Antibody replacements against an MTTase N-terminal domain

The target is the MTTase N-terminal domain of tRNA-2-methylthio-N(6)-dimethylallyladenosine synthase from Desulforamulus reducens: KLYLIQSFGCQMNERDAESLAGMLEDLGYCPTSAQEEADIILLNTCCVRETAESKVFGLLGRLRKLKVAKPDLILGVCGCMSQQEDAAKRIRRSFPFVDLIFGTHNIHELPRMIHQVQE

The starting antibody Fv, numbered sequentially along each of its VH and VL chains, is: VH: QVQLVQSGAEVKKPGASVKVSCKASGYTFTDYEINWVRQAPGQGLEWMGWIDPWDGDTDYAQKVQGRVTMTADTSTSTAYMDLRSLRSDDTAVYYCARQYYVDDSHYLDVWGQGTTVTVSS VL: DIVMTQTPLSLSVTPGQPASISCKSSQSLVYYGGKNYLYWYLQKPGQPPQLLIYEASNRFSGVPDRFSGSGSGTDFTLKISRVEAEDVGIYYCMQDLVTPYTFGQGTKVEIK

Folding the sequences together gives this model.
């Protein structure tokens, strides 16, 4: 099992990326740099003010095409952007193929959320 | 106001290389992918690949894999398509097109004017 | 690769009459939420392609309402209710559900 974490925007989410990686490795995932090899991809977003929303939406659209080709792929969006209620609602509505949407307060719940998606 | 302007026509011999440029204006270049599509004389449209100018990531059609390199120069807002080891069946008009994203939709909304590449021995 | 098959490959239409173009895909183009990743383009003589319809049935900005798209899954139709002289060109369907993105062979529309 392989994972990829793509962090966007700022240095502030590097510690969150390390925590997410640790949790995934405890679940038996190994890191990869290739999107097409991953069994789970997490987009770790920064605060919306510095990150263009259209770029995040474009990346989600590209990942949709990957998930069509690989239906068992787990896609998640996390970080500052998905902590904001309005942004999280828009992501759920516009990108229903995204399996996981969680904010900075919930990163430690990742193992539970993965188990729920896999049921 | 969004515009993609391509480089001029090229005449090449088999075995040579060609590099076509696509200069973007009127939008934030790194926000959207650039796709390359070609059209042989009297034929339909054939997708060649895309590049994401934000991180340089690419995906190439298998038919041109190994012979094509797509790059982007963010300082000049210009995408490039370099096709090597040209054959006569590479004779075509080469288009760049922007992949636009809005909400849950996306589409190729703006196309360059096309660059004719002729490969003849 | 998803094969896109258009019929007819050529149409000759009297001005003001309807035209209909069929596009069939070798795989379903439907994904989550019921969206069909099918697009229609018009390439007028000497011009690059221009987008007409996205997601099977949505008209792109500025496209006249005489153009309509319909269909789902593997079978799609573009209709022009009243063909005008400016509608001359080659019509392509295209899918972007998966790479490589693929186009139909094109349908040439001419005025009698």
């Amino acid at each position: 099992k392989l994972y990829l974490i793509q962090s966007f925007g700022c240095q502030m989410n590097e510690r969150d990326a390390e925590s997410l990686a640790g949790m995934l490795e405890d679940l038996g995932y190994c890191p990869t740099s290739a999107q097409e090899e991953a069994d789970i991809i997490l987009l770790n977003t920064c605060c919306v003010r510095e990150t263009a929303e259209s770029k995040v939406f474009g990346l989600l659209g590209r990942l949709r095409k990957l998930k069509v080709a690989k239906p068992d792929l787990i896609l998640g969006v996390c970080g500052c952007m998905s902590q904001q209620e309005d942004a999280a609602k828009r992501i759920r509505r516009s990108f229903p193929f995204v399996d996981l949407i969680f904010g900075t307060h919930n990163i430690h719940e990742l193992p539970r959320m993965i188990h729920q998606v896999q049921e | 106001q969004v515009q993609l302007v391509q480089s001029g026509a090229e005449v090449k011999k088999p075995g040579a290389s060609v590099k076509v440029s696509c200069k973007a204006s009127g939008y934030t270049f790194t926000d959207y992918e650039i796709n390359w599509v070609r059209q042989a004389p009297g034929q339909g449209l054939e997708w060649m690949g895309w590049i994401d100018p934000w991180d340089g990531d690419t995906d190439y059609a298998q038919k041109v894999q190994g012979r094509v390199t797509m790059t982007a120069d963010t300082s000049t807002s210009t995408a490039y398509m370099d096709l090597r080891s040209l054959r006569s069946d590479d004779t075509a008009v080469y288009y760049c097109a922007r992949q636009y994203y809005v909400d849950d939709s996306h589409y190729l909304d703006v196309w360059g004017q096309g660059t004719t590449v002729t490969v003849s021995s | 690769d998803i094969v896109m098959t258009q019929t007819p490959l050529s149409l000759s239409v009297t001005p003001g009459q309807p035209a209909s173009i069929s596009c069939k895909s070798s795989q379903s183009l439907v994904y989550y939420g019921g969206k069909n990743y099918l697009y229609w383009y018009l390439q007028k003589p000497g011009q690059p392609p221009q987008l007409l319809i996205y997601e099977a049935s949505n008209r792109f900005s500025g496209v006249p309402d005489r153009f309509s798209g319909s269909g789902s899954g593997t079978d799609f139709t573009l209709k022009i209710s009243r063909v005008e002289a400016e509608d001359v060109g080659i019509y392509y369907c295209m899918q972007d559900l998966v790479t490589p993105y693929t186009f139909g062979q094109g349908t040439k529309v001419e005025i009698k």

All structures and binding effects described here are computer predictions, not laboratory measurements.

Trial 1. Problem: VH D31 in CDR-H1 only brushes target A52, S54 and K55. What does VH D31S do? Solution: The replacement is predicted to be deleterious, and the antibody can no longer be placed reliably. Such light contacts hardly explain this, though attraction between the aspartate and target K55 may contribute.

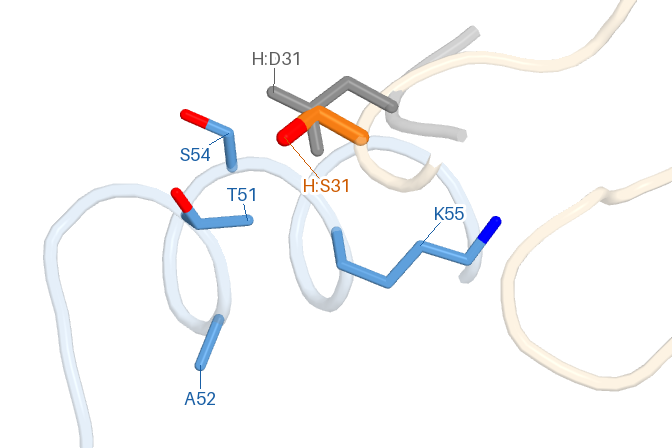
VH D31S beside target T51, A52, S54 and K55, with the old side chain gray, the new one orange and target residues blue. These views use one predicted model apiece and draw its polar contacts as dashes; a bond that most other predictions lack is treated as absent in the text.

Trial 2. Problem: VH Y101 lies against target G58, VL V98 against target V68, and VL Y101 touches and hydrogen-bonds to target K65. How does VH Y101E fare with VL V98K/Y101F? Solution: Computed binding goes down, and no dependable pose emerges. Two packing residues become charged and a hydrogen-bonding hydroxyl disappears, so any of the three could be responsible.

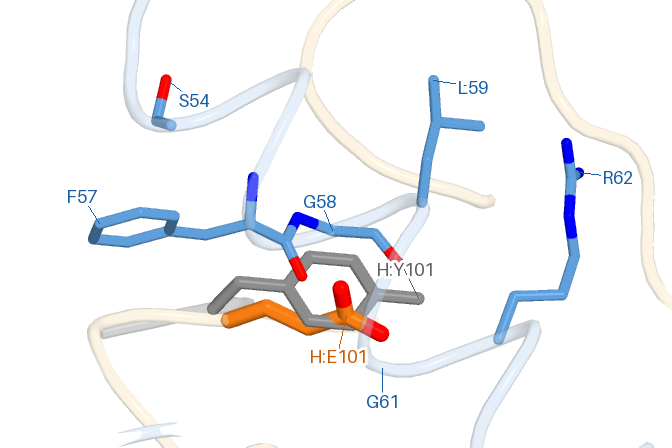
VH Y101E, overlaid on the baseline pose, near target F57, G58 and G61.

Trial 3. Problem: VL Y37 rests on target R64, and VL L97 on target V68. What if both become acidic, through VL Y37D/L97E? Solution: The calculation disfavors the pair and leaves the docking uncertain. Although this patch is basic, added negative charge may not repay the loss of aromatic and aliphatic packing.

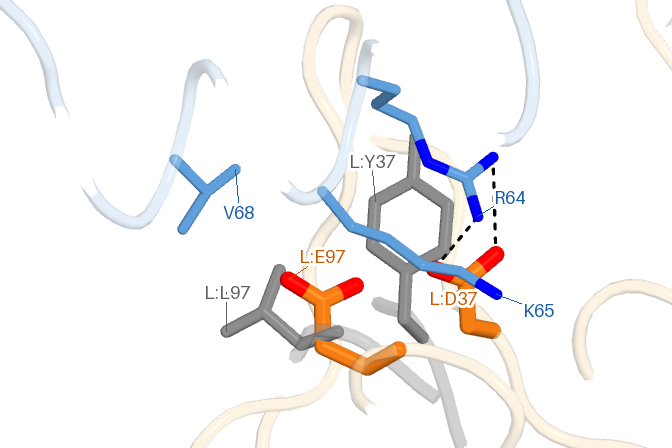
VL Y37D/L97E with target R64, K65 and V68.

Trial 4. Problem: VH T30 grazes target K55, VH W54 covers target F8 and K55, and VH D104 meets target S94. What follows from VH T30Y/W54V/D104Y? Solution: By the model, this variant is less likely to bind. Its pose is unresolved. Valine probably cannot span the surface that tryptophan covers, but the new tyrosines could also interfere.

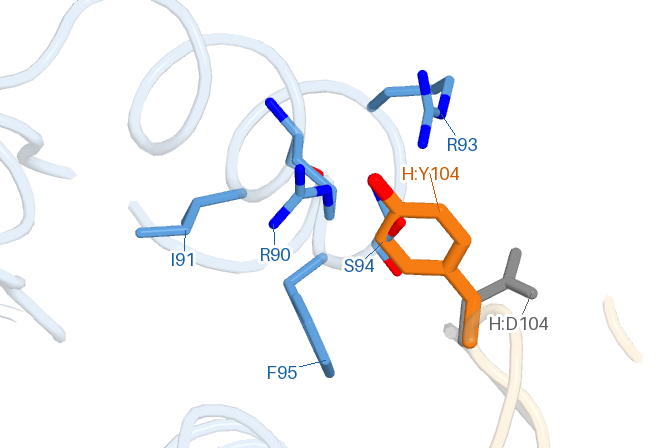
VH D104Y, overlaid on the baseline pose, near target R90, S94 and F95.

Trial 5. Problem: VH D31 skims target A52, S54 and K55, while VL Y31 nestles among target R64, V68 and F97. What happens with VH D31N and VL Y31N? Solution: The modelled interaction gets weaker, with no trustworthy structure to inspect. Losing the ring is a plausible cost, and trial 1 suggests that losing the acid matters too.

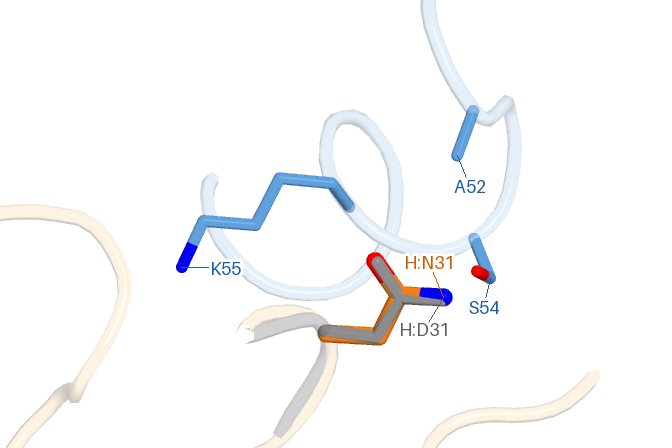
VH D31N, overlaid on the baseline pose, beside target A52, S54 and K55.

Trial 6. Problem: VH H106 in CDR-H3 hydrogen-bonds to target R64 and leans on target K65. What is the effect of VH H106E? Solution: Computed binding goes up sharply, and this becomes the baseline. The glutamate forms salt bridges with both residues, suggesting that a carboxylate suits these adjacent positive charges better than a mostly neutral histidine. Elsewhere, VH D103 gains a salt bridge to target R90, and VL D96 loses its packing against target K65.

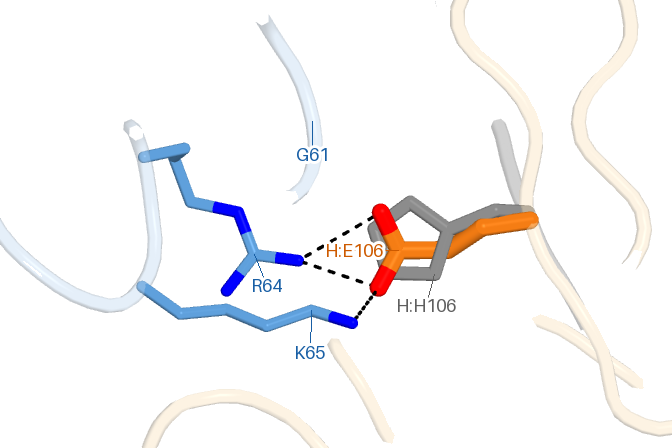
VH H106E with target G61, R64 and K65.

Trial 7. Problem: VL G33 has no lasting target contact, while VL L97 touches target V68 and makes a backbone hydrogen bond to target R64. How does VL G33L/L97E compare? Solution: It is disfavored by the calculation. VL L33 reaches target S94 and P96, while VL E97 keeps the backbone bond but leaves target V68. The lost hydrophobic contact may outweigh the new ones.

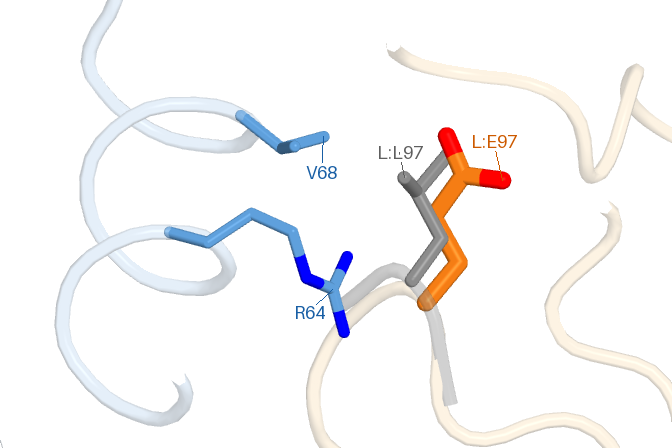
VL L97E beside target R64 and V68.

Trial 8. Problem: VH E106 pairs with target R64 and K65, VL Y32 lies on target P96 and F97, and VL V98 meets target V68. What comes of VH E106S with VL Y32F/V98Y? Solution: The modelled interaction gets much weaker, and the pose becomes unreliable. Removing the charge added in trial 6 is the likeliest cause, though it is not isolated here.

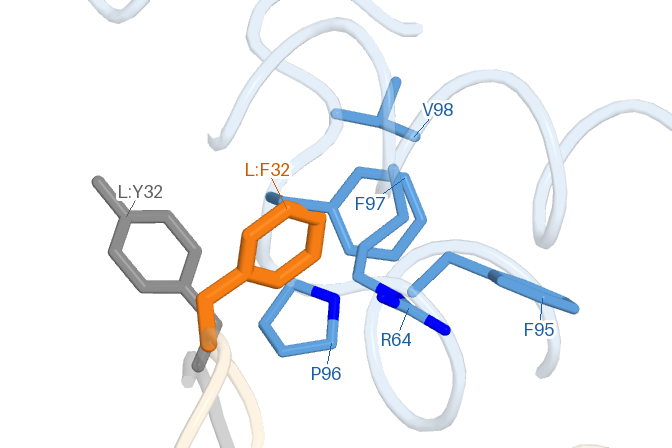
VL Y32F, overlaid on the baseline pose, near target R64, P96 and F97.

Trial 9. Problem: VH D57 lightly contacts target Q35 and R62, VH D104 rests on target S94, and VL Y32 on target P96 and F97. What does VH D57T/D104P with VL Y32F change? Solution: The set is predicted to be neutral and is not kept. VH T57 has no stable contact, while the proline and phenylalanine preserve the old packing. VH D103 gains contact with target F57 and a hydrogen bond to target S94. The two removed acids and the hydroxyl seem dispensable in this combination.

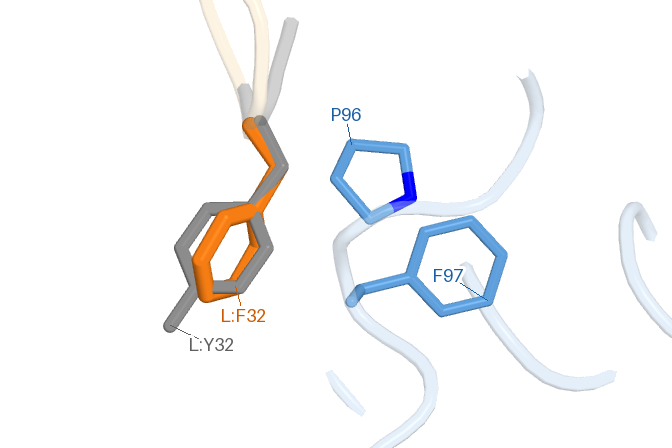
VL Y32F with target P96 and F97.

Trial 10. Problem: VL D96 in CDR-L3 forms a salt bridge with target K65. Where does VL D96Y lead? Solution: Computed binding goes down. The tyrosine lies against that lysine and makes a backbone hydrogen bond to target R64, but these apparently cannot substitute for the charge pair.

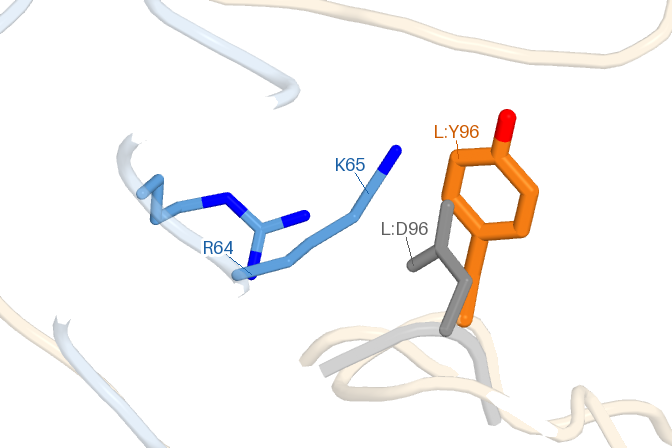
VL D96Y beside target R64 and K65.

Trial 11. Problem: VH D31 grazes target T51 and K55, VH E106 bridges target R64 and K65, and VL L97 contacts target R64 and V68. What about VH D31Y/E106Q with VL L97D? Solution: The combination is predicted to be strongly deleterious and yields no convincing pose. Glutamine has roughly glutamate's shape without its charge, so lost salt bridges are a reasonable suspect, although both other replacements may contribute.

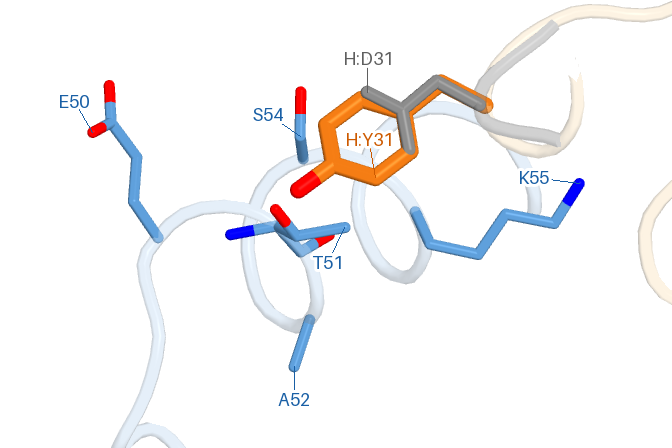
VH D31Y, overlaid on the baseline pose, near target T51, A52 and K55.

Trial 12. Problem: VH D57 just reaches target Q35 and R62, and VH D103 has a salt bridge to target R90. What happens when VH D57E/D103E lengthens both acids? Solution: The calculation strongly favors the pair, which joins the baseline. VH E57 settles against target R62, despite the like charge of nearby target E36. VH E103 keeps the salt bridge, packs against target F57 and R90, and hydrogen-bonds to target S94. Extra reach probably helps, though neither replacement can be credited alone. The surroundings shift too: target R62 gains a salt bridge from VH D55, while its bridge with VH E33 gives way to packing. VH D31 gains a backbone hydrogen bond to target K55, and VH D104 loses its packing with target S94.

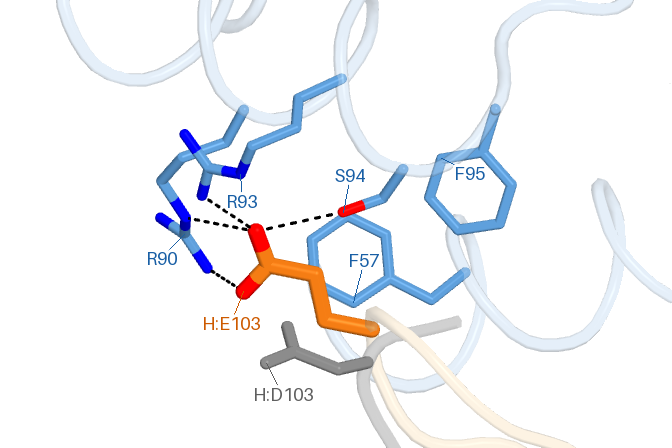
VH D103E with target F57, R90 and S94.

Trial 13. Problem: VL L97 touches target V68 and makes a backbone hydrogen bond to target R64. Does VL L97I make a difference? Solution: Computed binding is essentially unchanged, so the baseline keeps leucine. Isoleucine makes both contacts, suggesting that the exact branching of this hydrophobic side chain matters little.

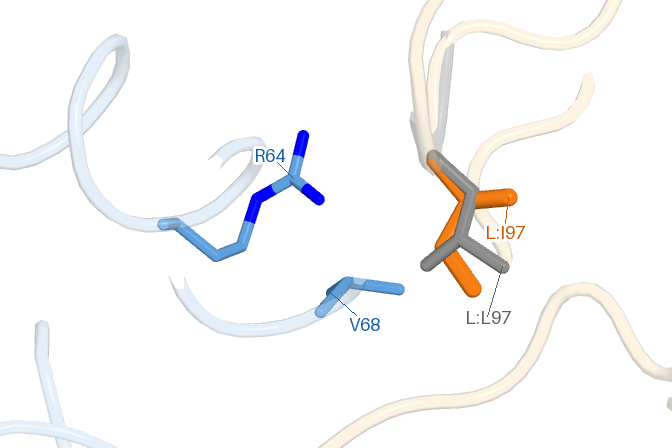
VL L97I beside target R64 and V68.

Trial 14. Problem: VH V102 has no persistent contact, VL Y32 covers target P96 and F97, and VL G33 brushes target P96. How does VH V102S with VL Y32K/G33D perform? Solution: The set is predicted to be beneficial and is carried forward. VH S102 skims target F57 and F95, VL D33 rests on target P96, and VL K32 stays on target F97, though close to positively charged target K67. VH D55 gains a hydrogen bond to target Q6, while VH E103 loses one to target S94. These mixed changes offer no clear explanation.

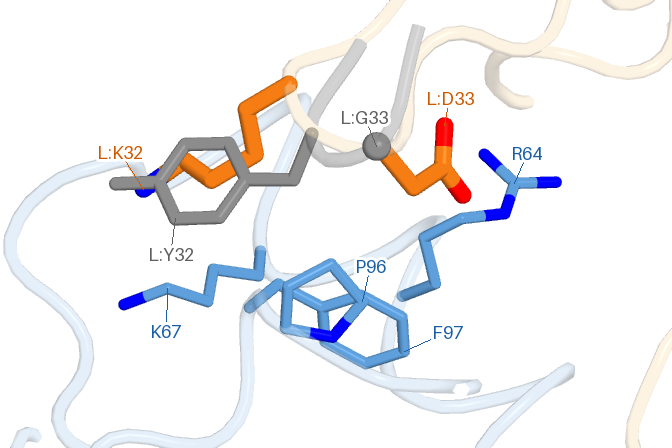
VL Y32K/G33D with target R64, K67, P96 and F97.

Trial 15. Problem: VH T30 makes a backbone hydrogen bond to target K55, VH W54 spans target F8, K55 and L59, and VL D33 meets target P96. What results from VH T30Q/W54F with VL D33F? Solution: The modelled interaction gets weaker. VL F33 still meets target P96, but VH Q30 loses the backbone bond and VH F54 misses target F8. VH D55 also loses its bond to target Q6, and VH E57 its packing with target Q35. The smaller ring may seat CDR-H2 less well.

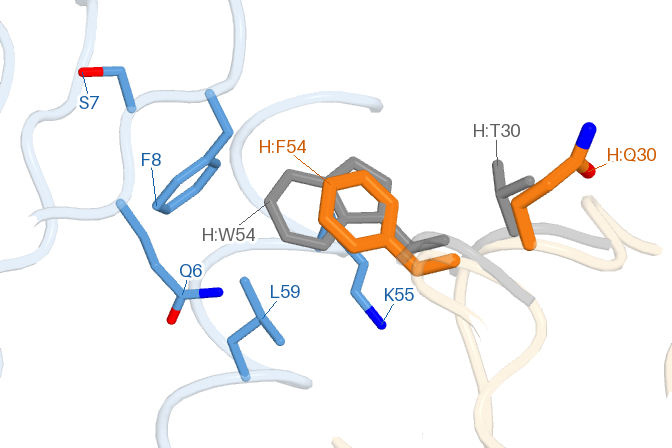
VH T30Q/W54F with target Q6, F8, K55 and L59.

Trial 16. Problem: VH E57 lies against target Q35 and R62, and VL L97 contacts target R64 and V68. VH Y101 covers target G58, G61 and K65, hydrogen-bonding to the lysine. What does VH E57D/Y101W with VL L97T do? Solution: The variant is far less likely to bind, by the model. VH W101 keeps the glycines but loses the lysine, and VL T97 makes only faint contacts. Hydrogen bonds to target Q6 and K55 disappear, as does packing with target L59. New salt bridges from VH D57 and E33 to target R62, and a regained hydrogen bond to target S94, apparently cannot compensate.

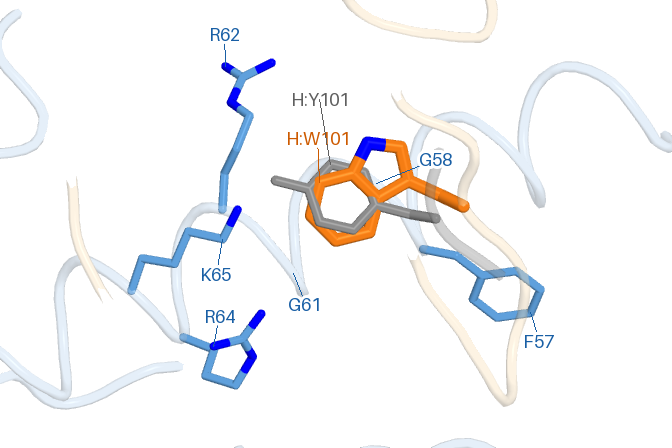
VH Y101W near target G58, G61 and K65.

Trial 17. Problem: VH E106 forms salt bridges with target R64 and K65. How does VH E106Y fare? Solution: The calculation disfavors it, and the baseline stands. The tyrosine merely grazes target G61 and F95. Target K65 gains a salt bridge from VH E33 but loses a hydrogen bond from VH Q99 and packing from VH Y101, and the backbone bond between VH D31 and target K55 also goes. This single replacement supports a preference for negative charge here.

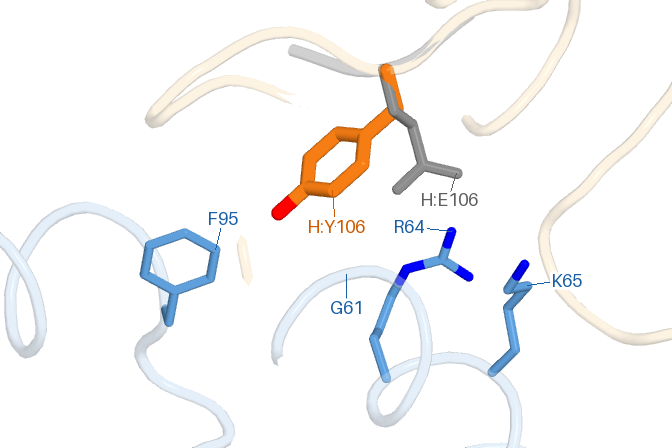
VH E106Y with target G61, R64, K65 and F95.

The best design overall comes from trial 14 and carries VH D57E/V102S/D103E/H106E and VL Y32K/G33D. Its interface is confidently modelled, and its computed binding is far above that of the start.

Its sequence is: VH: QVQLVQSGAEVKKPGASVKVSCKASGYTFTDYEINWVRQAPGQGLEWMGWIDPWDGETDYAQKVQGRVTMTADTSTSTAYMDLRSLRSDDTAVYYCARQYYSEDSEYLDVWGQGTTVTVSS VL: DIVMTQTPLSLSVTPGQPASISCKSSQSLVYKDGKNYLYWYLQKPGQPPQLLIYEASNRFSGVPDRFSGSGSGTDFTLKISRVEAEDVGIYYCMQDLVTPYTFGQGTKVEIK

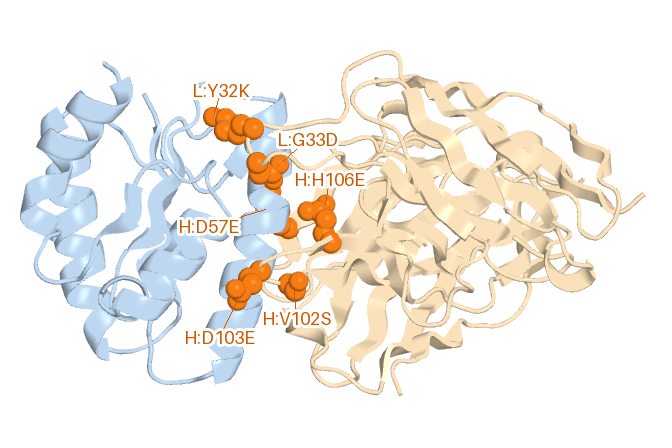
The whole final complex, with the target pale blue, the antibody pale orange and side chains that differ from the start as orange spheres.

The predictions favor acids placed against this target's basic residues. The clearest cases, each tested alone, are glutamate at VH 106 facing target R64 and K65, and aspartate at VL 96 facing target K65. Glutamates at VH 57 and 103 are favored as a pair, reaching target R62 and R90. VH D52 and D55 supply further salt bridges, and the model prefers aspartate to serine at VH 31.

Around these charges, the predictions favor keeping the packing residues, although this evidence comes mostly from combined replacements. That means tryptophan at VH 54 over target F8, K55 and L59, tyrosines at VH 101 and VL 101 by target K65, and tyrosines at VL 31 and 37 by target R64. Against target V68, it means leucine or isoleucine at VL 97 and valine at VL 98. By the model, the changes to avoid are removing the acid at VH 106 or VL 96, shrinking VH W54, and trading these aromatic or aliphatic contacts for charged or small polar side chains.